# An antibody Fv against a halobacterial DUF5615 protein

The surface we are looking at belongs to a DUF5615 domain-containing protein from Halobacteria. The antibody covered a largely hydrophobic strand, the acidic loop leading into it, the helix just beyond it and a neighbouring stretch of helix and loop.

The target sequence: MRLLADENCRPAHVSALGSAGHDVKRVGALLEKGASDGAVLAAGRDTGRIVVTYDRKDFAGVTDHVGVFIADEGMAPRDVRRTVERVDRAYPSLDDVVEFLADWH

The starting Fv: VH: QVQLVQSGAEVKKPGASVKVSCKASGYKLISHPLNWMRQAPGQGLEWMGWINPFTGETTYADKFQGRVTFTLDTSISTAYMELSRLRSDDTAVYYCARSAWVFRLLIANKWGQGTLVTVSS VL: DVVMTQSPLSLPVTLGQPASISCRSSQSLLNSRGLNVLHWYLQKPGQSPQLLIWLASVRLWGVPDRFSGSGSGTDFTLKISRVEAEDVGVYYCMQGYETPYTFGQGTKLEIK

A model of the two together, with the target as the first chain:
């Protein structure tokens, strides 16, 4: 799948997703540093990339997007990969889907 | 943009049936569950039930069981609610509302504009 | 069925003043994952309902930060820190914990 990792995402989490064959870009590749959460969501929508973030507070209430995965910073990299793939298989579309990956162990 | 556009107002006599349509655009109808609600004049909101268009599963509130049917025509991206054996207290604005999956819960976050159904003799 | 009770049913407020709406459920809305399955909707005059807050406290993006939700279990509150003219309408709480999903009676907010 196509993913957009928030600028605070750990390199180990990004690497685990990339090694699994997902097309992962970091926010810094598309946007200037300090971009708003709205700009991140718009970039995800405009590029067809599901946002991956740790920020439950700012992303839990989002609408009108192509998917948001909220991970825990402390998750093992293999668990981030596994849970992302489980969410992808569970829904016929990820449009407007917001999921906390720790619920998908 | 996700939009739900409903059919126009209807006037019915007691004992008749009504079929309200809800046309979806900006997403595939099959991808998200759809709720039906109603609101009698000057009154609050009432949930009638929902359909999961991917599985075909329906859930009707007990009050409407046996009188209401939810159907889909995915070829024209349209959902339908049919309410039979109408009574005067079925006079209400009827809404379709699409749910999104959030933390494995369904939350109605996109509503149609509503359809007034008036039941009078 | 879960009964949802709102208070007050009518809420006249002076512009710029705070407002508070209470919602009580006949049973706990706290699920096994620690989520309170309680949502707040606003129906502005002549419009369909719009979602403001879900899971008791999560404000939808685009909803002004003067709106906040709190509470757990059976007792929930919607607060508006400074009421504006555009906040006029009827506020509903709704439980999504179990079918049939049920709404409170509504609280009509008006500018006095």

Residues are numbered sequentially along each chain, and the antibody's are marked heavy or light. Every structure, and every verdict on whether binding rose, fell or held, was computed rather than measured. Each round mutated the best design so far, which we will call the template.

## Round 1: heavy R104S

Heavy R104, in CDR-H3, lay against target W104 and hydrogen-bonded to the backbone of target D103. The serine variant was predicted to bind less tightly than the template. Serine kept a backbone hydrogen bond to target E99 and added another, but apparently could not make up for arginine's reach.

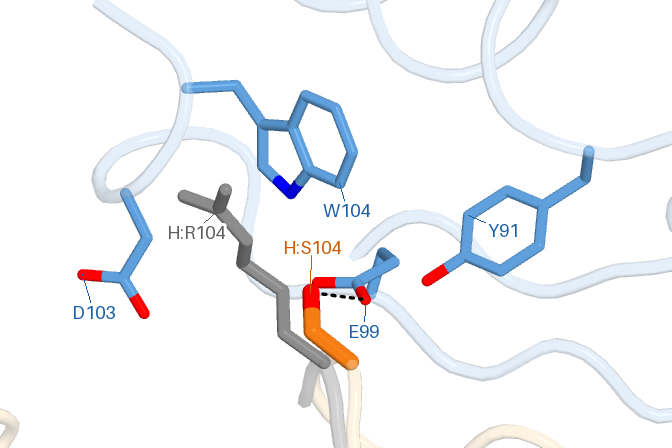
Heavy R104S, with the old side chain in gray, the new in orange, and target Y91, E99, D103 and W104 in blue. These views use one predicted model apiece and draw its polar contacts as dashes; the text follows the consensus of the predictions, so the two can differ.

## Round 2: heavy A100Y and light R59H

Heavy A100 rested on target D96, while light R59 grazed target G61. This variant was expected to bind far worse. It could not be placed reliably on the target. Tyrosine may have been too bulky, but the two mutations were not separated.

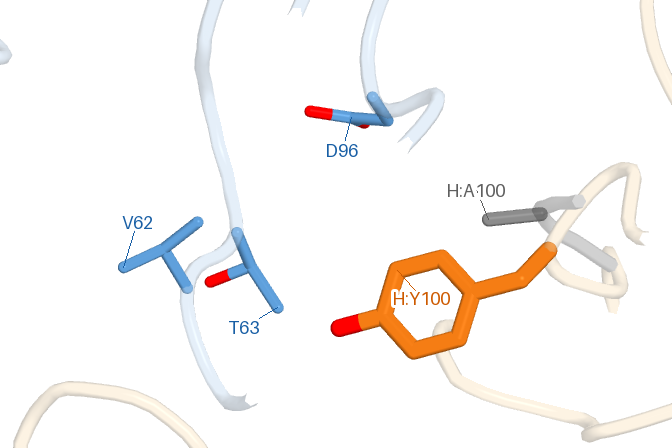
Heavy A100Y, laid onto the earlier design's pose, with target V62, T63 and D96.

## Round 3: heavy R98K and light R33K

Both arginines formed salt bridges, heavy R98 with target D96 and light R33 with target D103. Predicted affinity with two lysines was reduced. Heavy K98 kept its bridge, light K33 scarcely reached D103, and nearby CDR-H3 contacts shifted. Preserving charge was seemingly not enough, though neither mutation can be singled out.

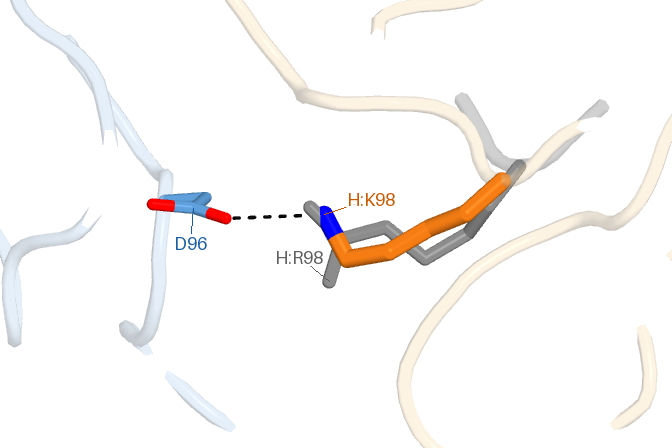
Heavy R98K beside target D96.

## Round 4: heavy W101H

Heavy W101 leaned on target Y91 and paired its backbone with target V98, in the strand. After the mutation, computed affinity was far lower. No dependable complex emerged. The smaller, more polar ring probably offered too little surface to support that pairing.

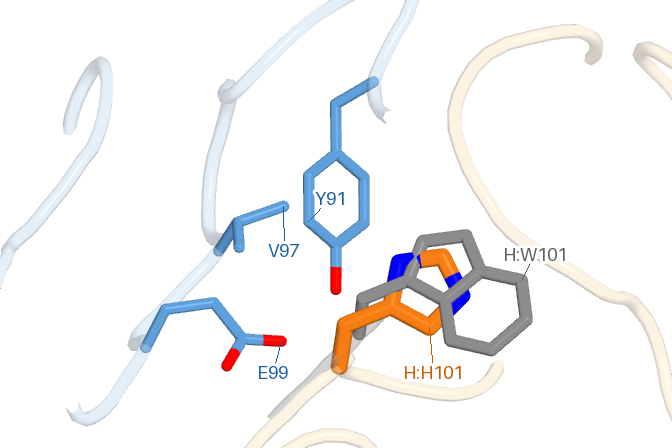
Heavy W101H with target Y91, V97 and E99.

## Round 5: heavy S31L and heavy R104S

Heavy S31, in CDR-H1, brushed target P92 and S93, and heavy R104 reached target E99, D103 and W104. The binder bearing both mutations was predicted to engage far less tightly than the template. Its placement was uncertain. Since R104S alone had cost less, leucine probably added to the damage.

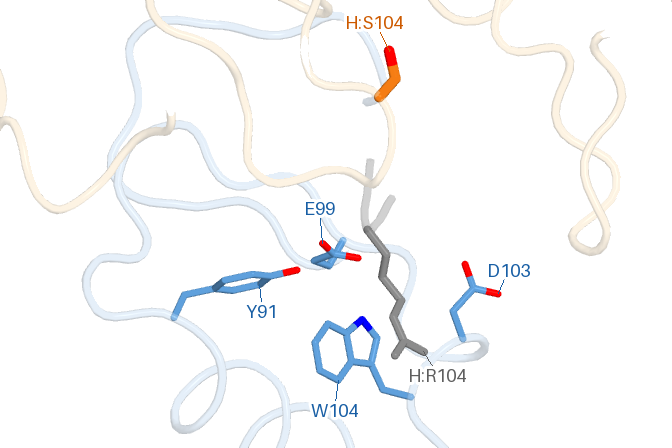
Heavy R104S, laid onto the earlier design's pose, with target Y91, E99, D103 and W104.

## Round 6: heavy R104S and light V58S

Here the same arginine was replaced along with light V58, a CDR-L2 residue that sat against target A60. As modelled, the pair appeared to impair binding severely, leaving no clear binding position. Losing valine's hydrophobic contact plausibly compounded the loss of the arginine.

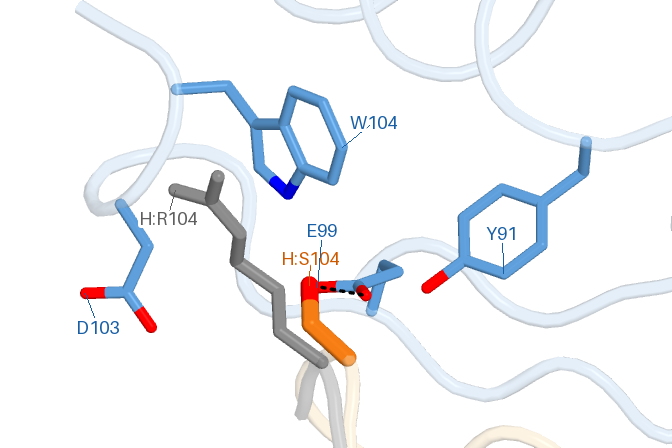
Heavy R104S near target Y91, E99, D103 and W104.

## Round 7: heavy S31Y and heavy F54Y

Heavy S31 only skimmed target P92 and S93, while heavy F54, in CDR-H2, covered P92. The double tyrosine variant was predicted to bind more tightly, and it became the template.

Heavy Y31 settled onto both loop residues and heavy Y54 stayed on the proline. Elsewhere, light W54 gained a hydrogen bond to the backbone of target A60, and heavy H32 lost one to target D95. Fuller coverage of the loop may have helped, but the credit belongs to the pair.

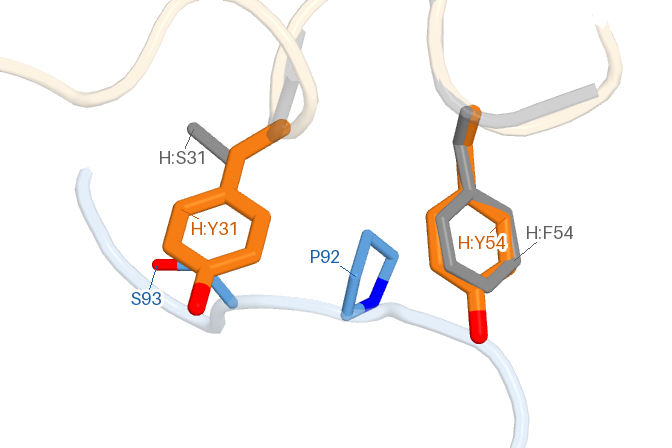
Heavy S31Y and F54Y with target P92 and S93.

## Round 8: heavy H32R

Heavy H32, in CDR-H1, lay against target D95. The arginine variant was expected to bind far worse. No trustworthy arrangement was found. A positive charge beside an aspartate sounds attractive, but the site may have had room only for a compact side chain.

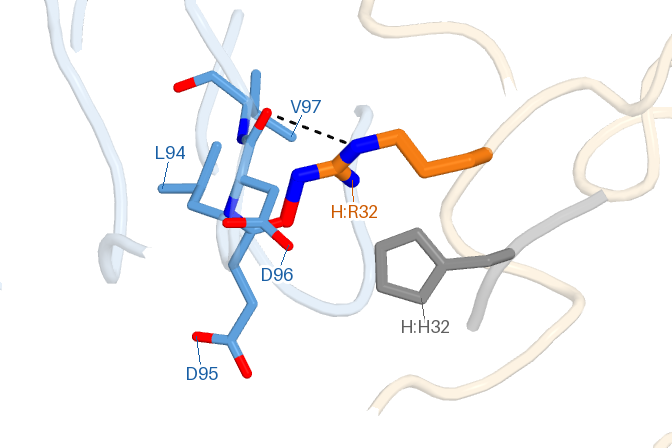
Heavy H32R with target L94, D95, D96 and V97.

## Round 9: light L60N

Light L60, in CDR-L2, rested on target T63. Computed affinity after this mutation was sharply reduced, and the binder's position became uncertain. Asparagine is close to leucine in size but polar, which suggests that this contact relied on hydrophobic surface.

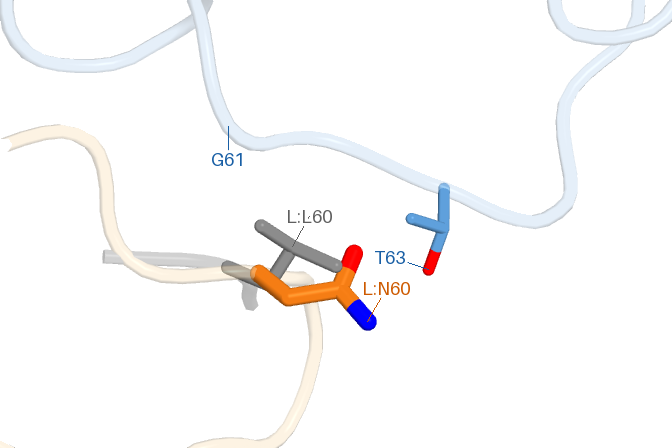
Light L60N, laid onto the earlier design's pose, with target G61 and T63.

## Round 10: heavy R104W

Heavy R104 still spanned target E99, D103 and W104. With tryptophan there, predicted affinity was far lower, and no reliable complex was obtained. Bulk alone apparently could not replace a flexible, positively charged hydrogen-bond donor on this acidic patch.

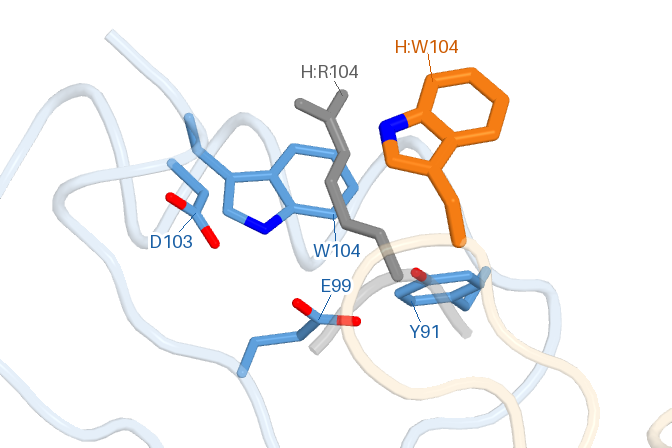
Heavy R104W, laid onto the earlier design's pose, with target Y91, E99, D103 and W104.

## Round 11: light L35Y

Light L35, in CDR-L1, made only glancing contact with target R56. The binder bearing tyrosine was predicted to engage far more tightly, and it became the template.

Light Y35 both pressed against target D103 and hydrogen-bonded to it, while light R33 gave up its salt bridge to that aspartate but stayed in contact. The likely advantage was a ring long enough to cross the gap, tipped with a hydroxyl suited to an acidic partner.

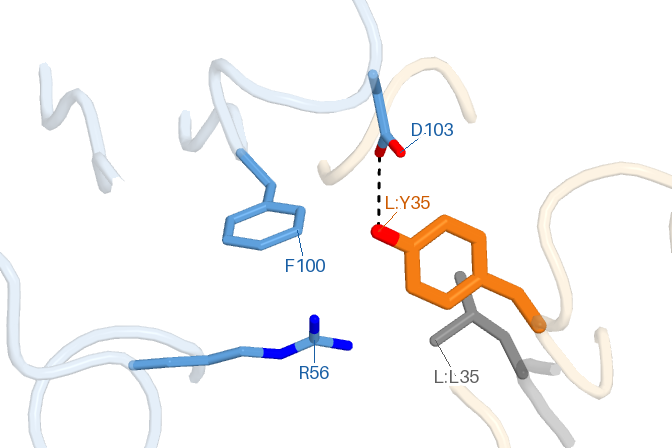
Light L35Y with target R56, F100 and D103.

## Round 12: light R59L

Light R59, in CDR-L2, hardly reached target G61. Leucine was modelled here, and it appeared to impair binding. It made the same faint contact, so the contacts did not explain the loss.

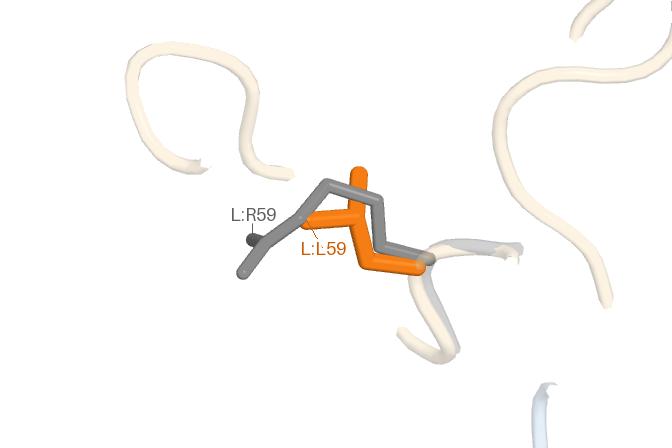
Light R59L, with no target residue close enough to be drawn.

## Round 13: heavy F103R

Heavy F103 nestled among target A60, I70, V98, E99 and F100, its backbone paired with V98. The arginine variant was predicted to bind far less tightly than the template. It had no convincing placement, probably because a charged group is costly to bury in a mostly hydrophobic pocket.

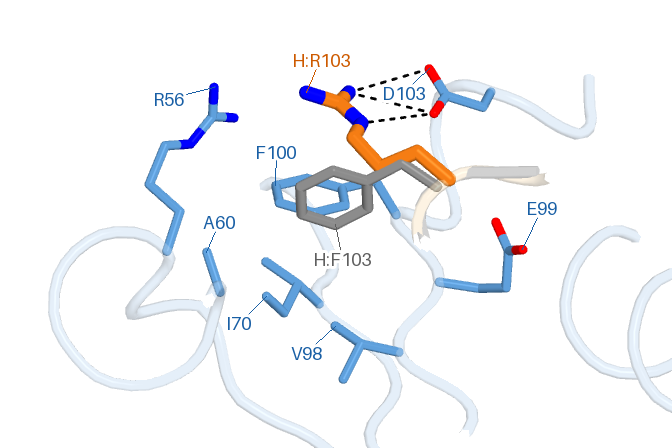
Heavy F103R with target A60, I70, V98, E99 and F100.

## Round 14: heavy A100V

In this template, heavy A100 of CDR-H3 only grazed target D96. The valine variant was expected to bind better, and it was carried forward.

Valine made firm contact with D96. Heavy H32 also regained its hydrogen bond to the backbone of target D95, and heavy R104 closed onto target D103. Two extra methyl groups seemed to fill a small gap, perhaps steadying the surrounding loops.

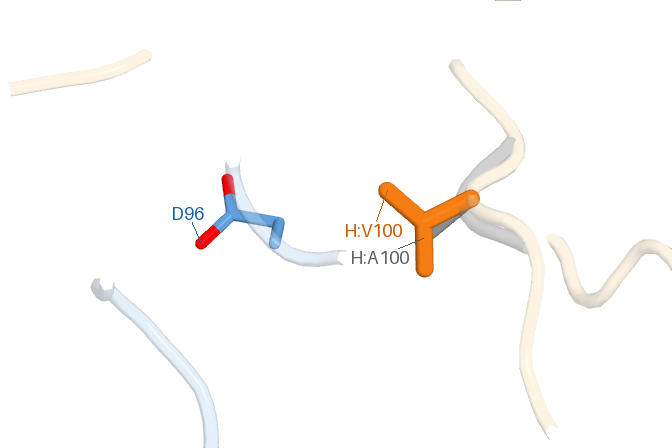
Heavy A100V beside target D96.

## Round 15: heavy Y31D

Heavy Y31 covered target P92 and S93. Predicted affinity with aspartate was essentially unchanged, and the template kept its tyrosine. Aspartate held the contact with S93 and let go of P92, so an aromatic ring seemed dispensable here, perhaps because heavy Y54 still covered the proline.

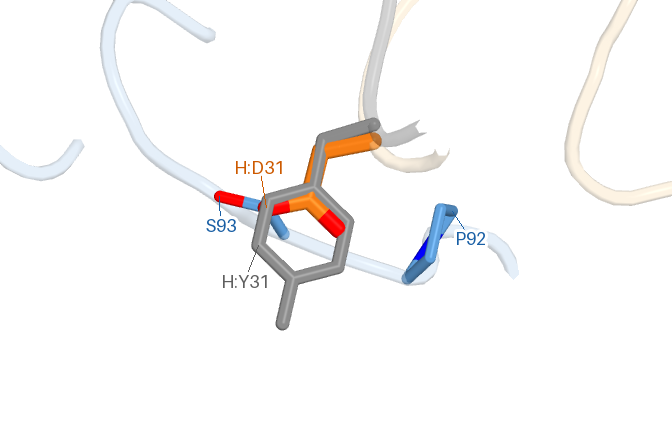
Heavy Y31D with target P92 and S93.

## Round 16: heavy F103H

We return to heavy F103, whose ring sat among target A60, I70 and the strand. After the mutation to histidine, computed affinity was far lower, and the complex was poorly defined. Taken with the arginine result, this suggested that the pocket needed hydrophobicity, which a small polar ring could not supply.

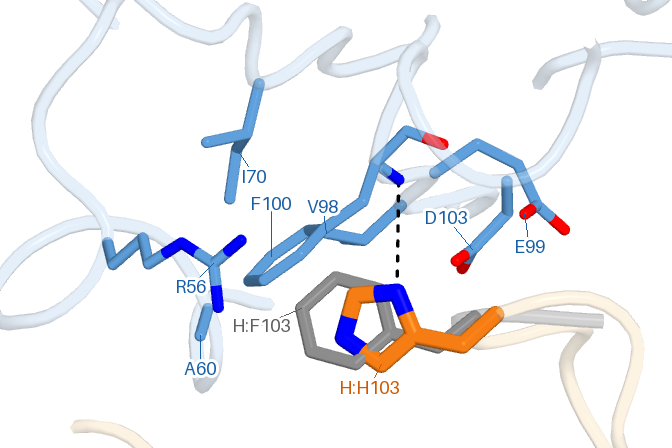
Heavy F103H with target A60, I70, V98, E99 and F100.

## Round 17: heavy V100A and heavy R104G

Heavy V100 pressed on target D96, and heavy R104 held target E99, D103 and W104. The binder bearing both mutations was predicted to engage far less tightly than the template.

Alanine barely reached D96, and glycine kept only the backbone bond to E99. Light Y35 lost its packing against D103, and salt bridges gained by light R33 to E99 and D103 did not compensate. Both mutations probably contributed, since each position had already fared worse with a smaller residue.

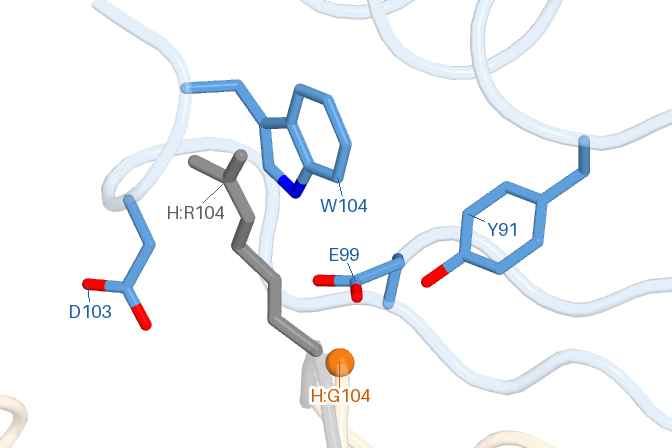
Heavy R104G with target Y91, E99, D103 and W104.

## Round 18: heavy V100G

This mutation removed the heavy V100 side chain that lay against target D96. In the model, it appeared to impair binding greatly. Glycine made no lasting contact with the target, while heavy R104 lost its packing on target D103, as did light W61 on target D37. An empty space and a more flexible CDR-H3 were the likely causes.

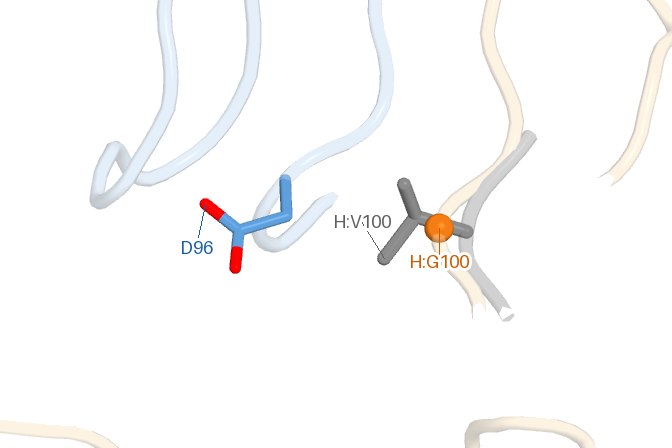
Heavy V100G beside target D96.

## What this target wants from a binder

The best design carried heavy S31Y, F54Y and A100V together with light L35Y, and it was predicted to bind far better than the starting Fv.

Its sequence: VH: QVQLVQSGAEVKKPGASVKVSCKASGYKLIYHPLNWMRQAPGQGLEWMGWINPYTGETTYADKFQGRVTFTLDTSISTAYMELSRLRSDDTAVYYCARSVWVFRLLIANKWGQGTLVTVSS VL: DVVMTQSPLSLPVTLGQPASISCRSSQSLLNSRGYNVLHWYLQKPGQSPQLLIWLASVRLWGVPDRFSGSGSGTDFTLKISRVEAEDVGVYYCMQGYETPYTFGQGTKLEIK

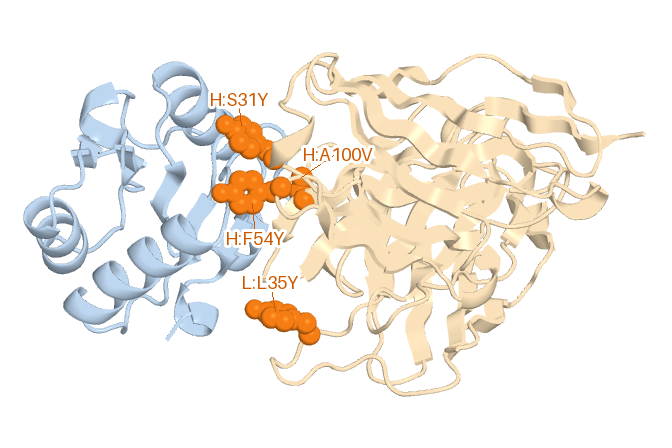
The whole final complex, with the target in pale blue, the binder in pale orange and the side chains that differ from the start as orange spheres.

The predictions favored a CDR-H3 that paired its backbone with target V98 and supported that pairing with large hydrophobic rings, heavy W101 on target Y91 and heavy F103 in the pocket. Beside them, heavy 100 did best with valine, ahead of alanine and glycine.

At the acidic residues, they favored particular shapes: heavy H32 at target D95, and heavy R104 with light Y35 at target D103. Arginines were also preferred at heavy 98 and light 33, judged as a pair, and at light 59 for no visible reason. Hydrophobic light L60, and probably light V58, suited target T63 and A60 respectively. Tyrosines at heavy 31 and 54 together suited the loop around target P92, although aspartate served about as well at heavy 31.

The things to avoid, on these predictions, were polar or charged replacements for the hydrophobic anchors, arginine at heavy 32, glycine at heavy 100, and giving up the arginine at heavy 104. The favored approach was to keep that core and fit larger side chains, matched in size and chemistry, where the binder only just reached the target.